# A minibinder along the strand edge of a phosphoribosyltransferase domain

The starting design is a minibinder of 65 residues, set against a phosphoribosyltransferase domain-containing protein from an Acidobacteriota bacterium. All structures and binding effects described here are model predictions, not experimental findings.

Target sequence: MRRAIATRSSLRKKIKKTFSEKAIAKRIAKLGATIRKDAGDSHVLLLGILKGASFFLADLARAIPGEVSYGFIDVVRETADTEVAAATQINFLSWINISGKNVYLLKDVVSSGVIENYLLTQLRQKKPANLKLVALLDRADLRTVDISPDYSAFKVDHGGSYVGYGLELEGKHGNLPWIGRM

Starting design: MSRRDRRLLRRLRRILRRRVRRYVRENPAVARVEERIDEEHLLVIGRAYNEEGNQVKGFIIEELR

Modelled complex:
Amino acid sequence: MRRAIATRSSLRKKIKKTFSEKAIAKRIAKLGATIRKDAGDSHVLLLGILKGASFFLADLARAIPGEVSYGFIDVVRETADTEVAAATQINFLSWINISGKNVYLLKDVVSSGVIENYLLTQLRQKKPANLKLVALLDRADLRTVDISPDYSAFKVDHGGSYVGYGLELEGKHGNLPWIGRM
Amino acid sequence: MSRRDRRLLRRLRRILRRRVRRYVRENPAVARVEERIDEEHLLVIGRAYNEEGNQVKGFIIEELR
Repeated sequence: MRRAIATRSSLRKKIKKTFSEKAIAKRIAKLGATIRKDAGDSHVLLLGILKGASFFLADLARAIPGEVSYGFIDVVRETADTEVAAATQINFLSWINISGKNVYLLKDVVSSGVIENYLLTQLRQKKPANLKLVALLDRADLRTVDISPDYSAFKVDHGGSYVGYGLELEGKHGNLPWIGRM
Repeated sequence: MSRRDRRLLRRLRRILRRRVRRYVRENPAVARVEERIDEEHLLVIGRAYNEEGNQVKGFIIEELR
């Protein structure tokens, strides 16, 4: 005979804390210093890929000494028009001028690299002075195109889903102050 | 390229074209669209540009994993 509802709840997947709030803050501070060193005295422009990089962008912008501005690129993934395909939509903010600027593109998770390769290709055509990719999580084991982040906060090789610090699974857990896996 | 890959890419192109046509219909400011097939990575890409030549929308269609 099955036990009560509480027993069935205990069989749900649990979130395993992987990177604590303190660990994230330490890595963000280090990335901020690294980016400032890389950029020298130049103004830094951060381009955050919504929605997953929202927390990362906010904290990183505050962790880079000197002049920093930021903008957003909206990316929406629509799954399963069919069981065969996924559709990713990318919405550009056409008023953001990156020409001649020192640009850092921020992504929450770099897995296949497809979205990032697309964006880097498009952004390079606008002739920024510098363009680099910065990942919160680098899942190099899942790469399918030939790109790599120039910097990353964490390298991960677990095949599961990561949540927290802006990362959602099915619309949930994005507001956790730490990163966990499911 | 295999026969399966060609069949997949044709299906991905049909999906892209449907979405691009819907977008263009809904967004009269679009002046130009592009399609590119990436045979190496088995995906198709669409881009929409305004009259100033700035990209306003991108599409990536790929096999569901």

The binder's third strand pairs with a target strand through backbone hydrogen bonds to Ala86, Thr88 and Ile90. Its second strand faces the target helix bearing Val114, Tyr118 and Gln122, while its first helix reaches target Glu78 and Asp81. Each round makes substitutions in the working design, the best one so far.

## The paired strand and its surroundings

Round 1 puts valine in place of binder Glu62, and the predicted effect on binding is strongly negative. The glutamate forms a salt bridge with target Arg77 and a backbone hydrogen bond with Ala86. With valine, no reliable pose emerges, perhaps because a short, nonpolar side chain cannot complement the arginine.

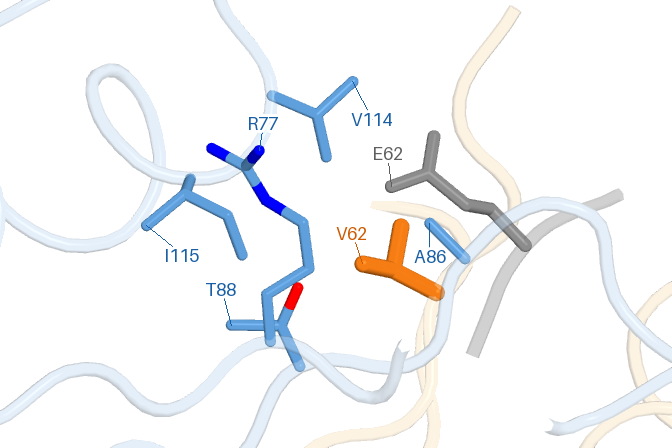
Valine in place of binder Glu62 near target Arg77 and Ala86, with the old side chain gray, the new one orange and target residues blue. The close-ups each come from a single predicted structure, whose polar contacts are dashed; the text follows the consensus of the predictions, so the two can differ.

In round 2, tyrosine in place of binder His41 and methionine in place of Gly58 may render the binder less potent in the model. Tyrosine retains the contact with target Val145. Methionine keeps the backbone bond to target Ile90 and adds packing against Ile90, Phe92 and Tyr118. However, binder Ile60 loses Ile90, and Tyr118 trades binder Arg47 and Gln55 for Asp38 and Leu43. The added bulk may displace useful contacts, though neither substitution is tested alone.

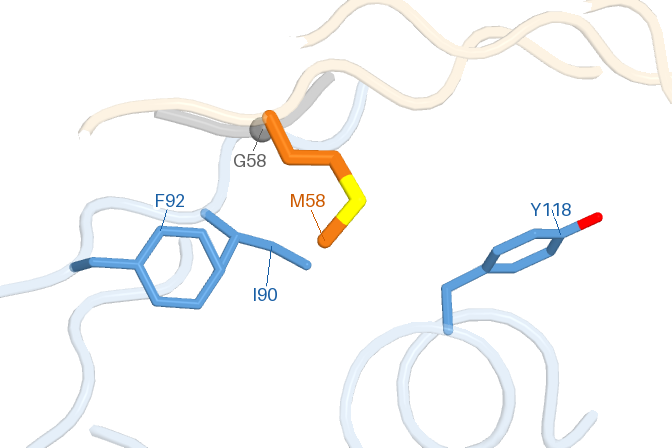
Methionine in place of binder Gly58, with target Ile90, Phe92 and Tyr118.

The round 3 variant, with lysine in place of binder Arg19 and proline in place of Gly46, is predicted to bind far more weakly. Arg19 forms a salt bridge with target Glu78 and rests against Ala87, while Gly46 only grazes Tyr118. The variant cannot be placed with confidence. Lysine preserves the charge, whereas proline removes a backbone hydrogen-bond donor from the second strand, making it the likelier, though unproven, cause.

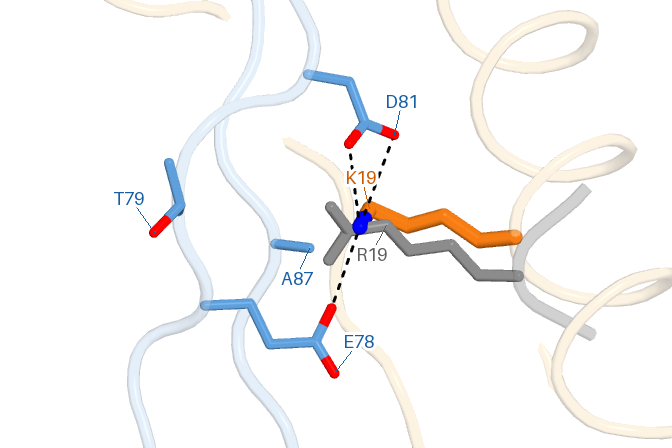
Lysine in place of binder Arg19, with target Glu78, Asp81 and Ala87.

In round 4, methionine in place of binder Lys57 makes the computed interaction weaker. Lysine hydrogen-bonds to target Gln89 and Asn91. Methionine lies against both and reaches Ile90, but forms neither bond, suggesting that these amides prefer a polar partner. Binder Arg18 also loses its salt bridge with target Asp81, and Arg47 its contact with Tyr118.

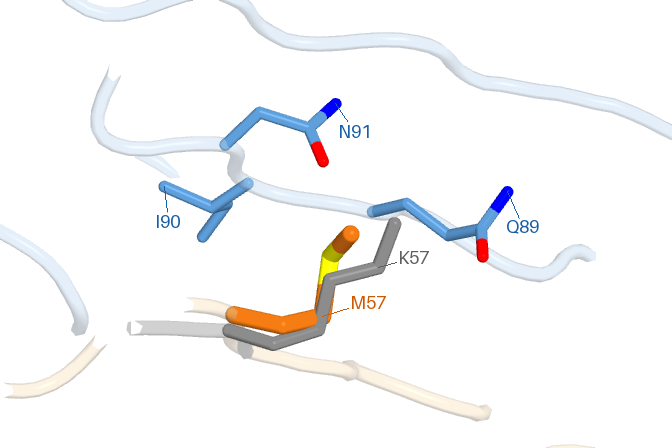
Methionine in place of binder Lys57, with target Gln89, Ile90 and Asn91.

Round 5 puts serine in place of binder His41 and histidine in place of Ile60, with a sharply negative effect on predicted binding. No dependable pose remains. Ile60 normally nestles among target Ile90, Val114, Ile115 and Tyr118, a hydrophobic patch that probably suits a polar ring poorly. Shortening His41, which touches target Val145, may also contribute.

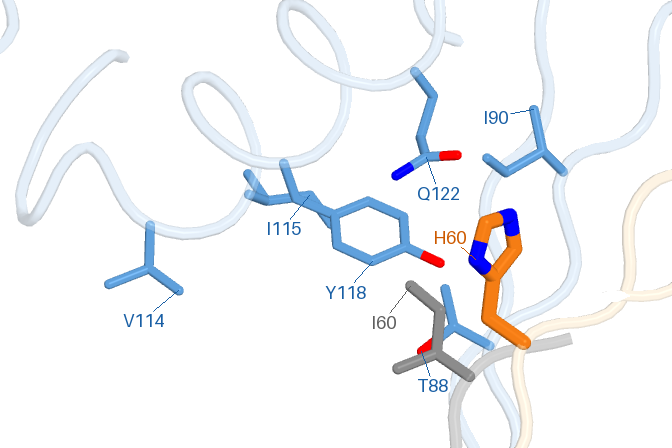
Histidine in place of binder Ile60, with target Ile90, Val114, Ile115 and Tyr118.

In round 6, phenylalanine in place of binder Ile45 leaves predicted potency about equal. Both side chains lie against target Tyr118, and the ring finds no further partner. The starting design remains the working design.

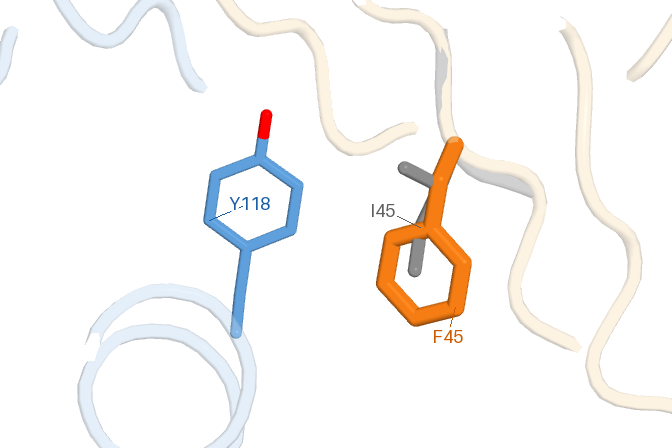
Phenylalanine in place of binder Ile45, with target Tyr118.

## The ends of the third strand

The round 7 variant, with aspartate in place of binder Glu63, is expected to bind more weakly. Glutamate only brushes target Val84, Ala85 and Ala86, and aspartate just the first two. Neighbouring binder Leu64 loses target Glu83, but such small shifts do not clearly explain the decline.

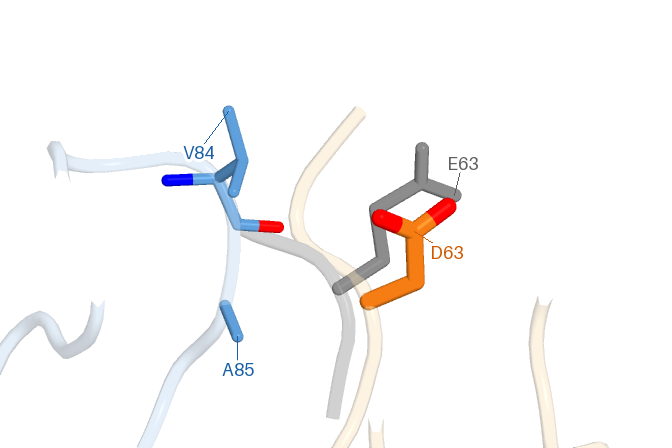
Aspartate in place of binder Glu63, with target Val84 and Ala85.

In round 8, threonine in place of binder Val56 makes the modelled interaction neither stronger nor weaker. Valine skims target Ile90, Asn91 and Phe92. Threonine forms a backbone hydrogen bond with Phe92, and binder Leu64 gains a contact with target Thr79, without evident benefit.

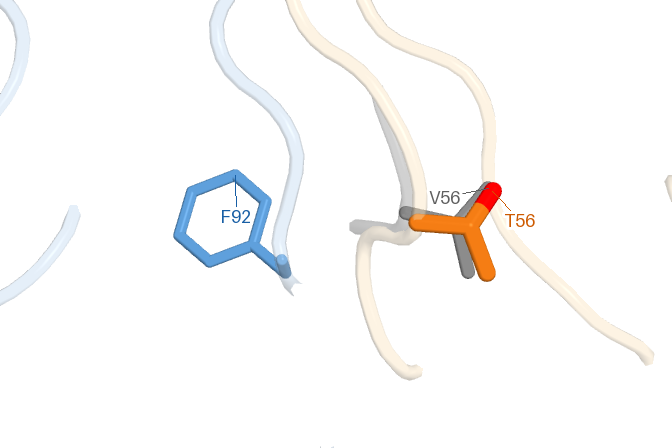
Threonine in place of binder Val56, with target Phe92.

Round 9 puts lysine in place of binder Val56, and the predicted effect is neutral. The same backbone bond to target Phe92 appears. With branched, polar and charged side chains faring alike, this position seems to contribute mainly through its main chain.

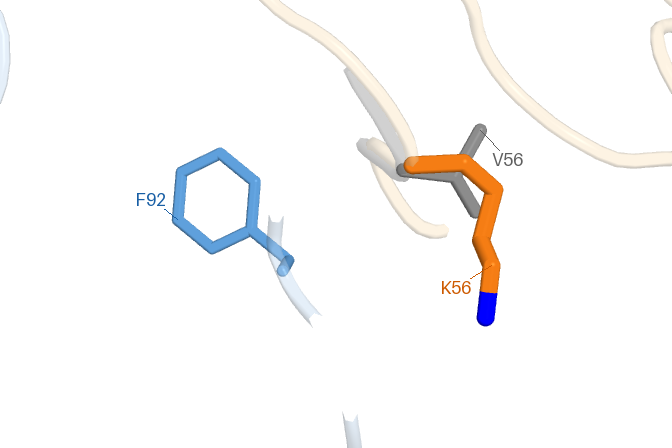
Lysine in place of binder Val56, with target Phe92.

In round 10, lysine in place of binder Arg65 leaves the binder about equally potent in the model. The terminal arginine only grazes target Thr144 and lysine has no lasting contact, so little seems to be at stake.

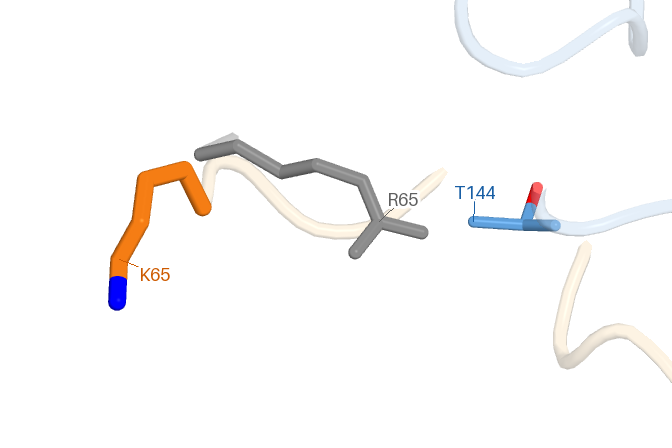
Lysine in place of binder Arg65, with target Thr144.

The round 11 variant, with leucine in place of binder Arg47 and phenylalanine in place of Leu64, is predicted to bind more weakly. Leucine stays against target Tyr118 but cannot reproduce the hydrogen bond to Gln122. Phenylalanine keeps the backbone bond to target Val84 and touches Glu83 and Ala85, but gives up packing with Val84 and Ala86. Binder Gln55 also loses Gln122, and Arg18 loses Asp81. Either substitution could be responsible.

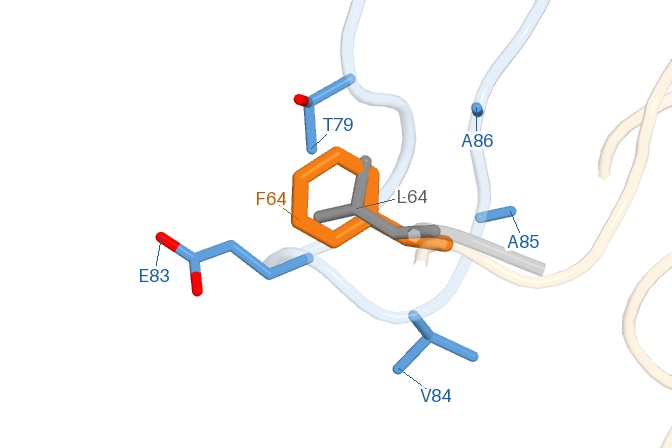
Phenylalanine in place of binder Leu64, with target Glu83, Val84, Ala85 and Ala86.

In round 12, asparagine in place of binder Gln55 and proline in place of Leu64 make the computed interaction much weaker. Asparagine preserves the hydrogen bonds to target Tyr118 and Gln122, though it no longer packs against the latter. Proline, lacking an amide hydrogen, loses the backbone bond to target Val84, along with contacts to Glu83 and Ala86. Fraying at this end of the pairing is a plausible explanation.

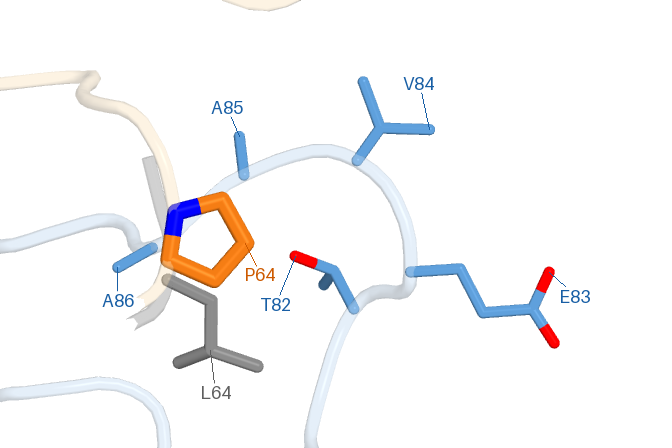
Proline in place of binder Leu64, with target Glu83, Val84, Ala85 and Ala86.

Round 13 puts leucine in place of binder Lys57 and threonine in place of Arg65, and the predicted effect is negative. Leucine touches only target Gln89 and makes no hydrogen bonds, echoing round 4, while threonine loses the faint contact with Thr144. Binder Arg47 also parts from target Tyr118, and Gln55 loses its bond to Gln122. Nothing has yet replaced the starting design.

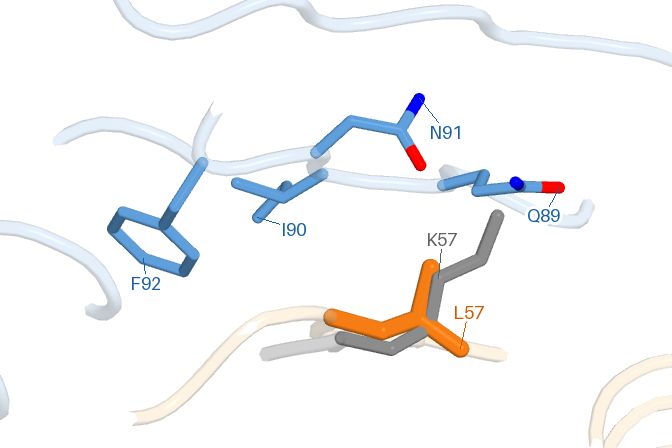
Leucine in place of binder Lys57, with target Gln89 and Asn91.

## The first helix and the nearby strand

In round 14, phenylalanine in place of binder Arg19 may render the binder more potent, as modelled. The salt bridge to target Glu78 disappears, but the ring lies across Glu78, Ala87 and Gln89. Covering this strand surface is apparently worth more than the ion pair, which must compete with water. This variant becomes the working design.

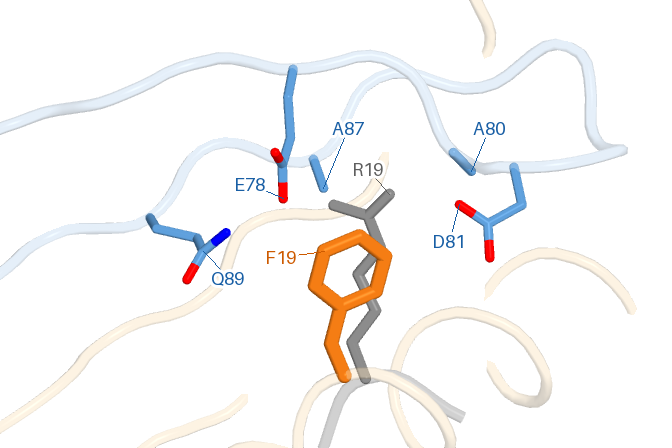
Phenylalanine in place of binder Arg19, with target Glu78, Ala87 and Gln89.

The round 15 variant, with phenylalanine in place of binder Gln55 and arginine in place of Glu62, is expected to bind far more weakly. In the working design, Gln55 touches target Phe92 and hydrogen-bonds to Tyr118, while Glu62 shows only its backbone bond to Ala86. The variant has no credible pose. Arginine may repel target Arg77, and phenylalanine cannot make the glutamine's side-chain bond, but their shares are unknown.

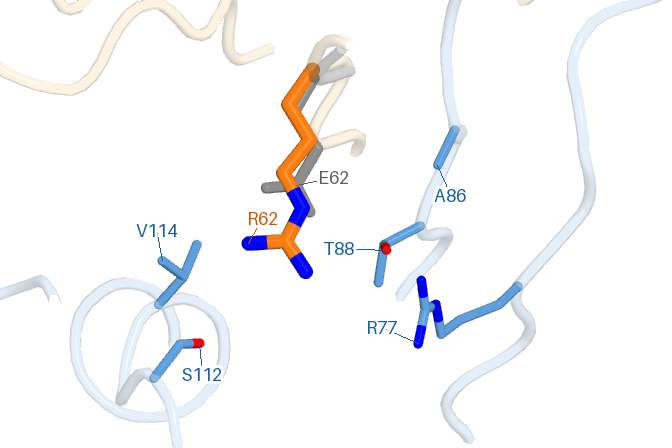
Arginine in place of binder Glu62, with target Arg77 and Ala86.

## The second strand and the target helix

In round 16, aspartate in place of binder Arg47 and aspartate in place of Asn50 make the predicted interaction much stronger. Arg47 touches and hydrogen-bonds to target Gln122. Asp47 instead rests against Tyr118 and bonds to it, as a carboxylate readily does with a phenolic hydroxyl, while binder Arg36 takes up Gln122. Position 50 has no steady target contact before or after, although its new charge could matter in this arginine-rich binder. Both substitutions join Phe19 in the working design, and their credit cannot be separated.

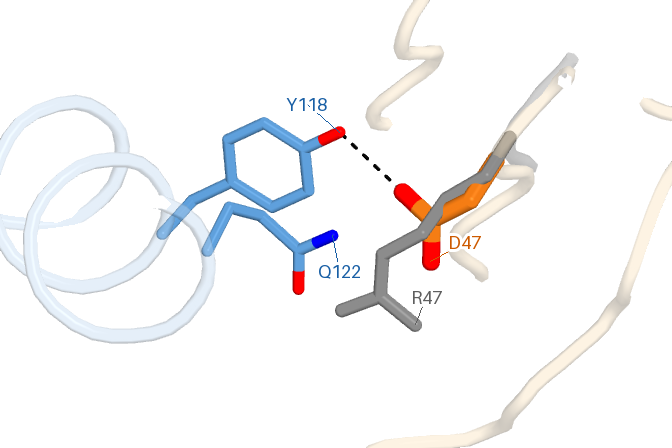
Aspartate in place of binder Arg47, with target Tyr118 and Gln122.

Round 17 puts valine in place of binder Ile45, with a roughly neutral effect on predicted binding. Valine still meets target Tyr118, although binder Arg36 loses its bond to Gln122. That bond therefore seems dispensable. Ile45 stays.

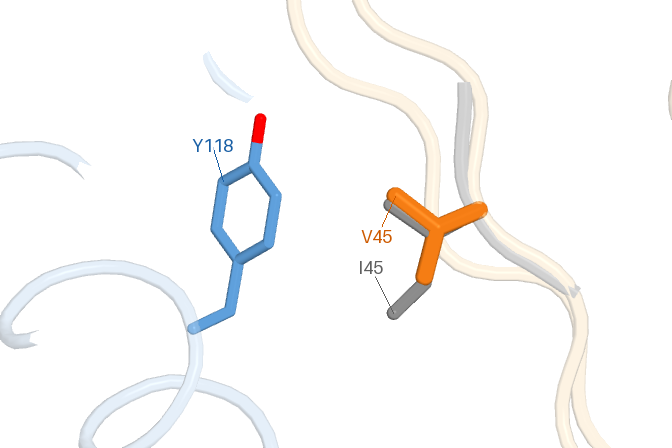
Valine in place of binder Ile45, with target Tyr118.

## What the target asks of a binder

The best design overall comes from round 16. It carries Phe19, Asp47 and Asp50 and is predicted to bind far better than the start, with a confidently modelled interface.

Final design: MSRRDRRLLRRLRRILRRFVRRYVRENPAVARVEERIDEEHLLVIGDAYDEEGNQVKGFIIEELR

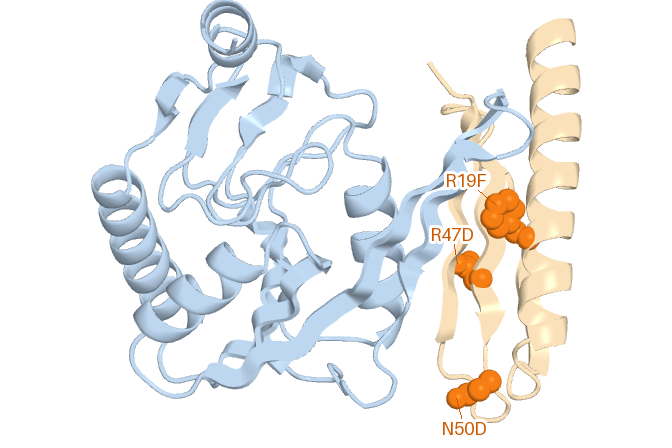
The final complex, with the target pale blue, the binder pale orange and side chains that differ from the start as orange spheres.

The predictions favor an unbroken strand pairing, with binder positions 56, 58, 60, 62 and 64 bonding to the target backbone. Along it, they favor glutamate at binder position 62 opposite target Arg77, and lysine at 57 for target Gln89 and Asn91. They also favor an aromatic ring at binder position 19 over target Ala87, and the aspartates at 47 and 50 together, the former engaging target Tyr118. Binder Gln55, Gly58, Ile60 and Leu64 are best retained, although each is changed only alongside another residue.

Binder position 45 accepts hydrophobic side chains of several sizes, 56 accepts varied chemistry, and 65 takes either arginine or lysine. The predictions disfavor a nonpolar residue at 57, loss of the acid at 62 and shortening of Glu63. On evidence from paired substitutions only, they also argue against proline at 46 or 64 and a polar ring at 60.